# Side-chain swaps in a nanobody against a DUF6881 protein

The starting design is a nanobody modelled against a DUF6881 domain-containing protein from Actinomycetes. All structures and effects here are computed, and none rests on a binding measurement.

Target: MWHLRVAWLHEFADEPVEILSEVGADGYERRKVERFRDGRIGWADEKCEVGGTGLGEVPVPPLDEINAQQEFVATRIAGGEFERAWTQALSGQ

Starting design: QVQLQESGGGLVQAGGSLRLSCAASGFTSPTNLMGWYRQAPGKEREFVAAITGVGYTDYADSVKGRFTISRDNAKNTVYLQMNSLKPEDTAVYYCAAARSEFSSGFDYWGQGTQVTVSS

The predicted pose of the binder on its target:
């Protein structure tokens, strides 16, 4: 398992501005937290989807390929950072 | 305005092949996520395949090894090559698109194209 945070630079009201993911060895997301411009939070795991958030349909690319795109800033994060965001999302905060 | 137009559907014998195309217009960025869904009569729409603007792909288990998704970013067109077709592949195939691989879902859908595989 590894974890990443992606900041997405855009002007849309209905797309996430920050995406935090737990990624399996096969490259697929196992858990995800999305934060939207208005402060709304979505989350998903393999069984549940909340706030319009779902797990990705394609494997997560390497960070270098994500970062080659101007609208994204991707950073590998520690599992503890992801767990704090996950716990906050599930608490409705 | 984003518009998606599918083509290439039809009637084919089991074991045969078809190639679907979906021309997209109105997108401003090549980072668009594009894909294919299908819906048989009386069933829920199901995922078939997706491709990112940089070429990462995924497939439903039921089509892996038989179907190949590809794209031509210069033409803003996505293709689905369907080989070794089976009667259970019979469905309306919908092109779908999102603004990026990090969008919260597919927001744009085509009208659908019928694929019928006879035994």
């Amino acid at each position: 398992m590894w974890h990443l945070r992606v900041a997405w630079l855009h002007e849309f009201a209905d797309e996430p501005v920050e995406i935090l993911s737990e990624v399996g060895a096969d490259g697929y997301e196992r858990r995800k937290v999305e934060r939207f411009r208005d402060g709304r939070i979505g989350w998903a795991d393999e069984k549940c989807e909340v706030g319009g958030t779902g797990l990705g349909e394609v494997p997560v690319p390497p960070l270098d390929e994500i970062n080659a795109q101007q609208e994204f800033v991707a950073t590998r994060i520690a599992g503890g950072e992801f767990e704090r965001a996950w716990t906050q999302a599930l608490s409705g905060q | 305005q984003v518009q998606l137009q599918e083509s290439g559907g039809g009637l084919v014998q089991a074991g045969g092949s078809l190639r679907l195309s979906c021309a997209a217009s109105g997108f401003t960025s090549p980072t668009n996520l594009m894909g294919w869904y299908r819906q048989a009569p009386g069933k829920e729409r199901e995922f078939v395949a997706a491709i990112t603007g940089v070429g990462y792909t995924d497939y439903a288990d039921s089509v892996k090894g038989r179907f190949t998704i590809s794209r031509d970013n210069a033409k803003n067109t996505v293709y689905l090559q369907m080989n070794s077709l089976k009667p259970e592949d019979t469905a309306v195939y919908y092109c779908a698109a999102a603004r990026s691989e990090f969008s919260s879902g597919f927001d744009y859908w085509g009208q659908g194209t019928q694929v019928t595989v006879s035994s």

Numbering is sequential along each chain, not by an antibody scheme. The binder's CDR3 covers a hydrophobic patch (target Val6, Trp8, Ile66, Phe72) and an acidic loop (target Asp14, Glu15). CDR2 lies along target Glu57 to Pro62, while CDR1 reaches target Gln69 and Glu71. Each design swaps binder residues in the parent sequence, the best so far.

## 1. Arg99→Asp

In CDR3, Arg99 rests against target Trp8 and Phe12 and forms salt bridges with Asp14 and Glu15. What does reversing its charge do?

Prediction: The effect is negative, and no reliable binding arrangement emerges. The acidic loop probably repels aspartate, which is also too short to replace arginine's packing.

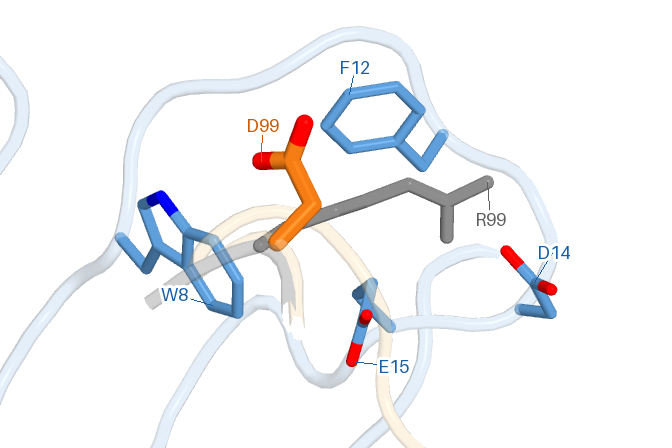
Arg99→Asp laid onto the parent's pose, with the old side chain gray, the new one orange, and target Trp8, Phe12, Asp14 and Glu15 blue. In every panel, a dashed line is a polar contact in that particular model; the discussion ignores those that don't recur across predictions.

## 2. Arg99→His and Phe106→His

Arg99 pairs with the acidic loop, whereas Phe106, also in CDR3, has no consistent target contact. What if both become histidine?

Prediction: The effect is neutral, so the parent sequence stays. His99 loses the salt bridges but still touches target Trp8, Phe12 and Glu15. The bridges may be dispensable, though the second swap or new framework contacts with target Glu57 and Val58 could compensate.

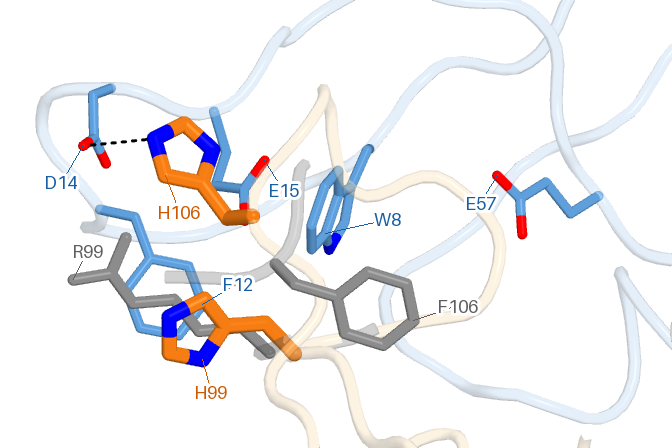
Arg99→His and Phe106→His with target Trp8, Phe12, Asp14, Glu15 and Glu57.

## 3. Tyr56→Trp

Tyr56 in CDR2 lies against target Pro61 and Pro62. How does a larger aromatic fare?

Prediction: A positive effect makes this the parent sequence. Trp56 keeps both prolines and adds target Pro59 and Glu65, although binder Asp58 loses its hydrogen bond to target Tyr28. Prolines stack well on aromatic faces, so the broader indole plausibly covers them better.

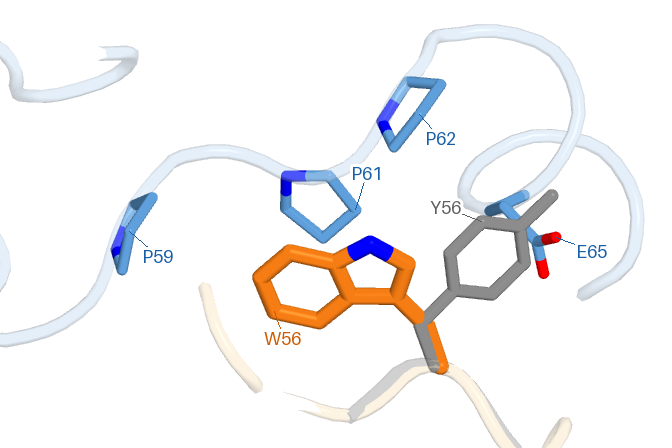
Tyr56→Trp, the old binder laid onto the new pose, with target Pro59, Pro61, Pro62 and Glu65.

## 4. Ala50→Val

Ala50 in CDR2 only grazes target Val58. What do two more methyl groups do?

Prediction: The effect is positive, and Val50 is carried forward. It now sits against target Val58, probably filling a small hydrophobic gap.

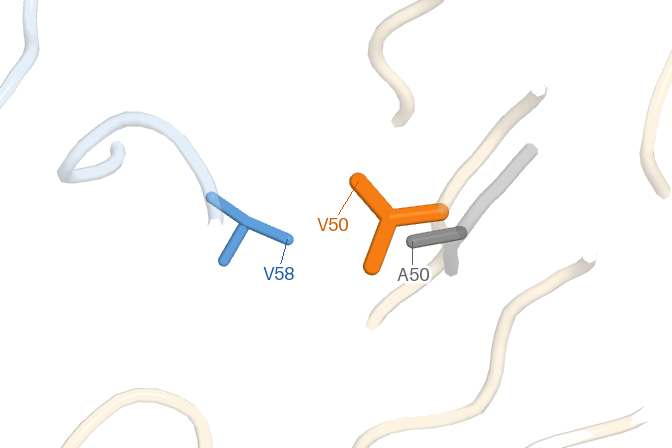
Ala50→Val beside target Val58.

## 5. Ser100→Ile

Ser100 in CDR3 nestles against target Trp8 and Phe72. How does a bulkier, nonpolar residue fare?

Prediction: Here the effect is strongly negative. The binder cannot be placed with confidence, suggesting that a branched side chain has no room despite the hydrophobic surroundings.

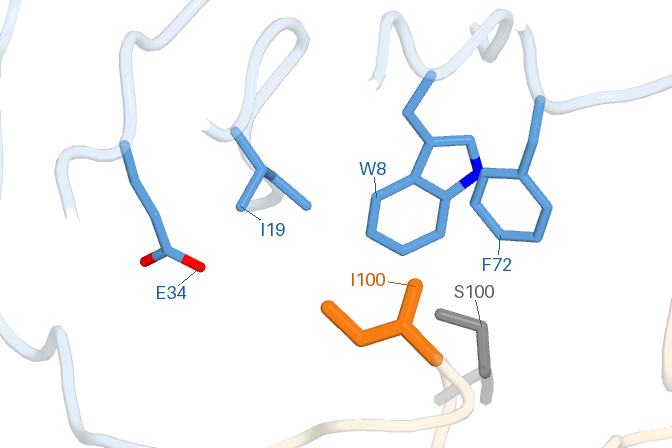
Ser100→Ile with target Trp8, Ile19, Glu34 and Phe72.

## 6. Trp56→Tyr

Trp56 spans target Pro59, Pro61, Pro62 and Glu65. What happens if tyrosine returns, now alongside binder Val50?

Prediction: The swap has a negative effect. Tyr56 misses target Pro59, and binder Val54 loses target Ala68, consistent with a smaller ring seating CDR2 less well.

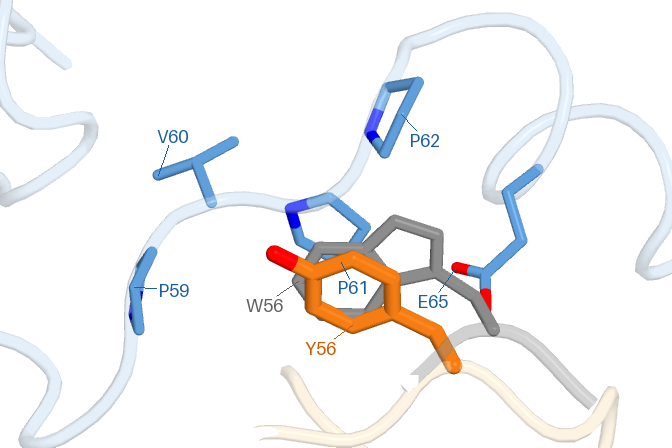
Trp56→Tyr with target Pro59, Val60, Pro61, Pro62 and Glu65.

## 7. Asp58→Trp

The binder's Asp58, in CDR2, now touches target Pro59. What follows from trading its carboxylate for an indole?

Prediction: The effect is positive, and Trp58 joins the parent sequence. It lies on target Pro59, which binder Trp56 no longer touches. An aromatic face probably suits proline better than a charged group does.

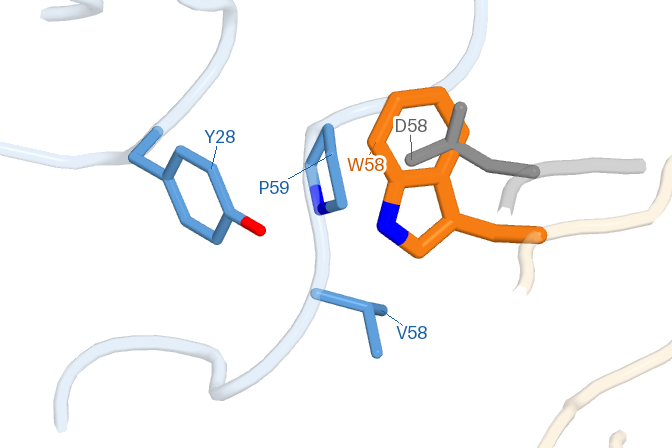
Asp58→Trp with target Tyr28, Val58 and Pro59.

## 8. Trp58→Asp and Glu101→Ile

Trp58 covers target Pro59, while CDR3's Glu101 touches target Pro61 and hydrogen-bonds to Gln69. How does swapping both turn out?

Prediction: Together they have a negative effect. Asp58 scarcely reaches Pro59, and Ile101 keeps Pro61 but cannot make the hydrogen bond. Design 7 suggests that losing tryptophan contributes; isoleucine's share is unknown.

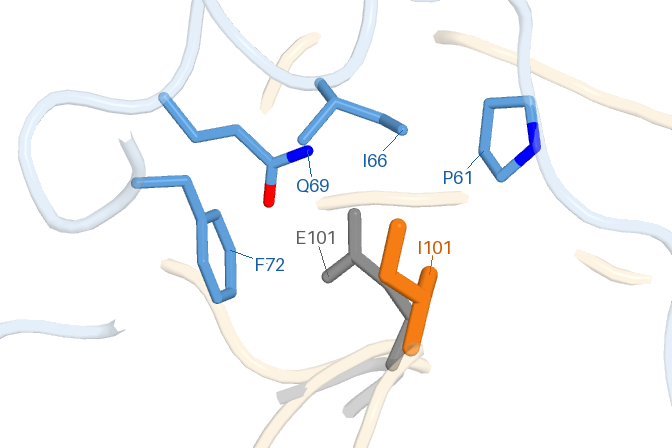
Glu101→Ile with target Pro61, Ile66, Gln69 and Phe72.

## 9. Trp56→Tyr

With Trp58 in the binder, Trp56 contacts target Pro61, Pro62 and Glu65. How does tyrosine fare in this setting?

Prediction: Its effect is strongly negative. Tyr56 touches the same three residues, so the contacts alone do not explain the drop; it may cover them less fully.

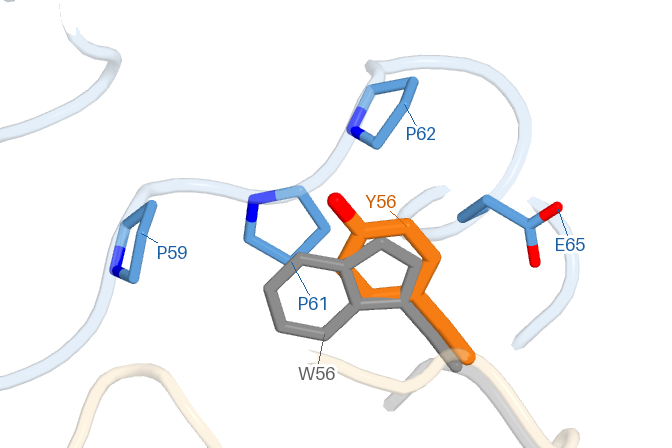
Trp56→Tyr with target Pro59, Pro61, Pro62 and Glu65.

## 10. Phe102→Asn

Phe102 in CDR3 sits among target Val6, Trp8, Ile19, Ile66 and Phe72. What does a small amide do here?

Prediction: A strongly negative effect follows, with no dependable pose. Asparagine probably leaves this hydrophobic pocket underfilled and finds few hydrogen-bonding partners inside.

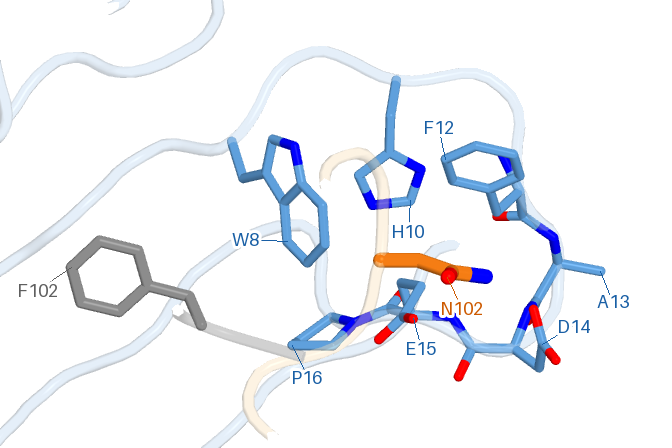
Phe102→Asn laid onto the parent's pose, with target residues including Trp8, His10, Phe12 and Glu15.

## 11. Trp58→Tyr

Trp58 rests on target Pro59. Does the kind of aromatic ring matter?

Prediction: The effect is about neutral, and Trp58 stays. Tyr58 meets the same proline, suggesting that either ring offers enough surface.

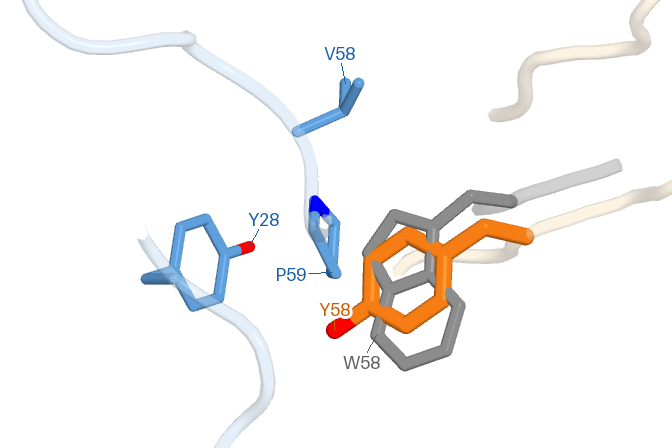
Trp58→Tyr with target Tyr28, Val58 and Pro59.

## 12. Thr31→Ser and Ser103→Arg

Thr31 in CDR1 touches target Gln69 and hydrogen-bonds to Glu71; CDR3's Ser103 hydrogen-bonds to target Glu15. What comes of trimming one and giving the other a charge?

Prediction: The combined effect is positive, and both swaps enter the parent sequence. Ser31 keeps the hydrogen bond, and Arg103 forms a salt bridge with Glu15. Binder Phe102 loses target Trp8 but gains a backbone hydrogen bond to Lys32. Charge pairing may help, but neither swap is tested alone.

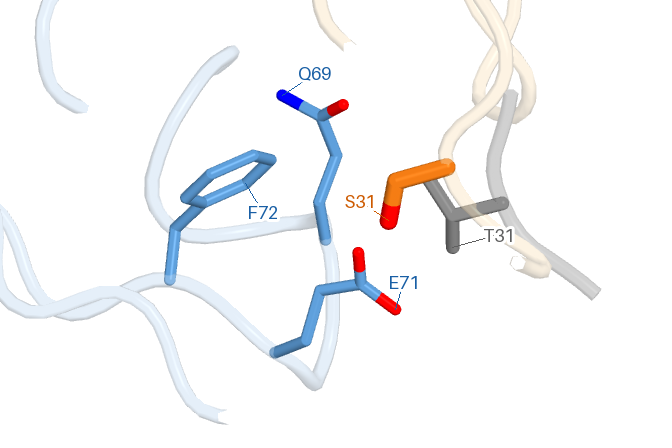
Thr31→Ser with target Gln69, Glu71 and Phe72.

## 13. Trp56→Ile

Trp56 still lies over target Pro61, Pro62 and Glu65. What if it becomes aliphatic?

Prediction: The effect is strongly negative. Ile56 loses target Pro62, and binder Phe47 and Val54 lose target Val58 and Ala68, respectively. Hydrophobicity alone apparently cannot replace a wide, flat ring.

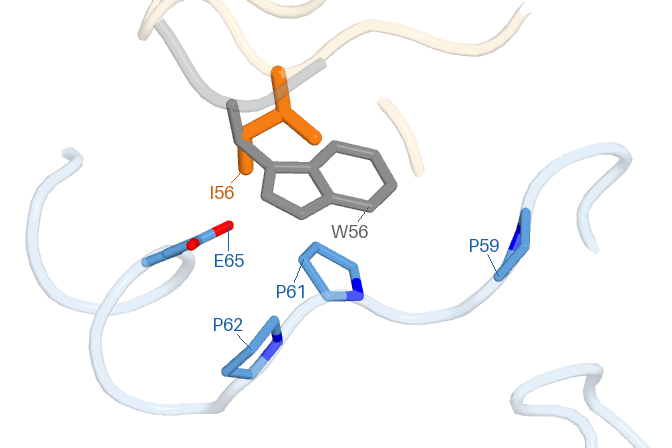
Trp56→Ile with target Pro59, Pro61, Pro62 and Glu65.

## 14. Ser31→Asn and Trp56→Ile

Ser31 hydrogen-bonds to target Glu71, and binder Trp56 covers the target's proline pair. How do these swaps fare together?

Prediction: The pair has a strongly negative effect. Asn31 keeps the bond and adds target Gln69, while Ile56 again misses target Pro62. Given design 13, isoleucine could account for the loss by itself.

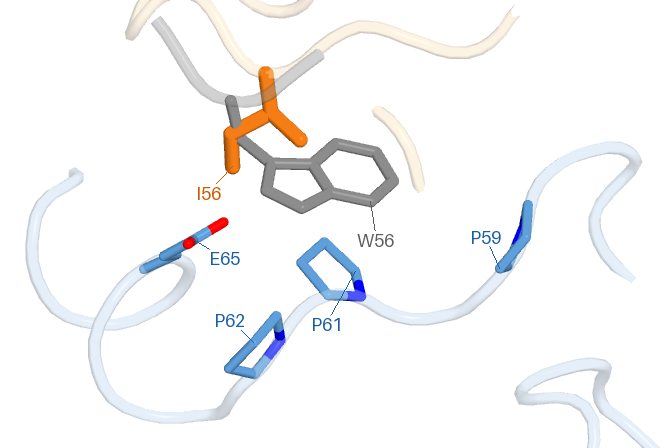
Trp56→Ile beside target Pro59, Pro61, Pro62 and Glu65.

## 15. Phe102→Met

Phe102 contacts target Val6, Ile19, Ile66 and Phe72, with a backbone hydrogen bond to Lys32. What does a flexible nonpolar chain do?

Prediction: Its effect is negative. Met102 loses target Ile19 and Phe72, probably filling the pocket less completely. A new salt bridge from binder Arg103 to target Glu34 does not make up the difference.

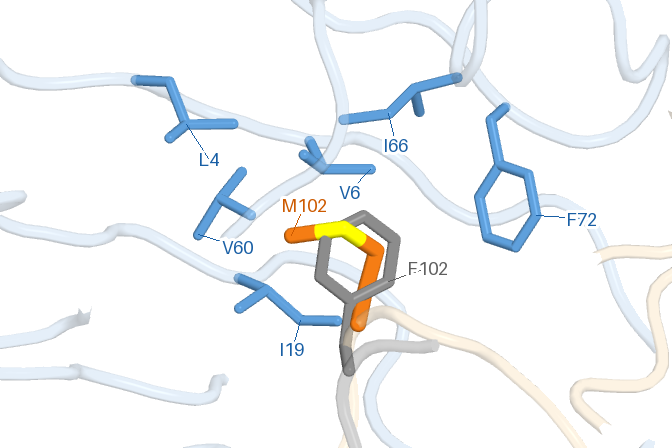
Phe102→Met with target Leu4, Val6, Ile19, Val60, Ile66 and Phe72.

## 16. Trp56→Tyr

Trp56 meets target Pro61, Pro62 and Glu65. How does tyrosine compare once the binder carries Ser31 and Arg103?

Prediction: The effect is strongly negative. As in design 9, the contacts are unchanged and leave the result unexplained.

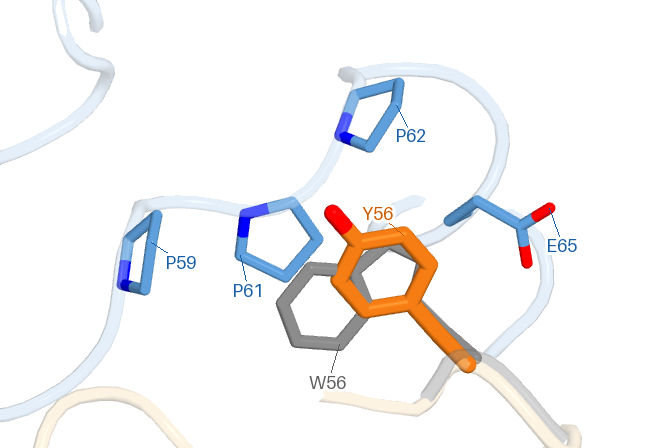
Trp56→Tyr beside target Pro59, Pro61, Pro62 and Glu65.

## 17. Val54→Leu

Val54 in CDR2 leans on target Ala68 and Gln69, at the end of a helix. What does one more carbon do?

Prediction: This swap has a strongly negative effect. Leu54 keeps both partners, so the contacts give no reason; its length or different branching may fit poorly.

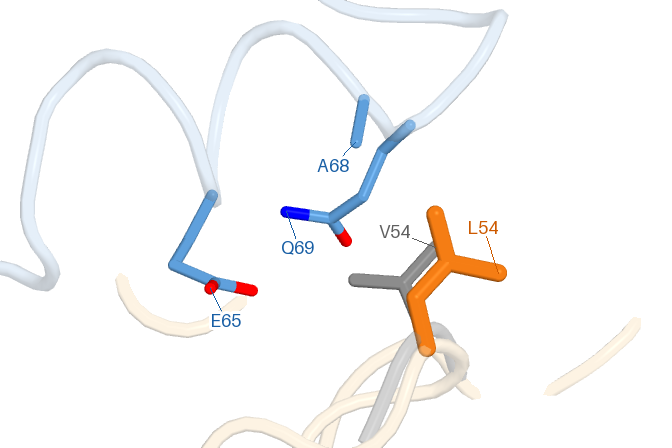
Val54→Leu with target Glu65, Ala68 and Gln69.

## What this target wants from a binder

Design 12 is the best overall, carrying Thr31→Ser, Ala50→Val, Tyr56→Trp, Asp58→Trp and Ser103→Arg. It ranks far above the start, with a confidently predicted interface.

Final design: QVQLQESGGGLVQAGGSLRLSCAASGFTSPSNLMGWYRQAPGKEREFVAVITGVGWTWYADSVKGRFTISRDNAKNTVYLQMNSLKPEDTAVYYCAAARSEFRSGFDYWGQGTQVTVSS

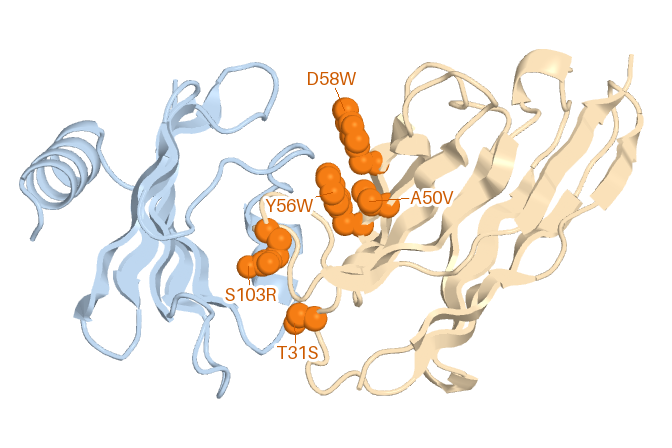
The final complex, target pale blue and binder pale orange, with side chains that differ from the start as orange spheres.

In CDR2, the predictions favor tryptophan at 56 over target Pro61 and Pro62, tryptophan or tyrosine at 58 on target Pro59, and compact valines at 50 and 54. In CDR3, they favor phenylalanine at 102 in the hydrophobic pocket and a small serine at 100.

Arginines at 99 and 103 complement the target's acidic loop, although histidine at 99 is tolerated in one paired swap. The support for binder Ser31, Glu101 and Arg103 comes only from paired swaps.

The predictions disfavor aspartate at 58 or 99, smaller side chains at 56, extra bulk at 54 or 100, and a polar or flexible replacement for the ring at 102.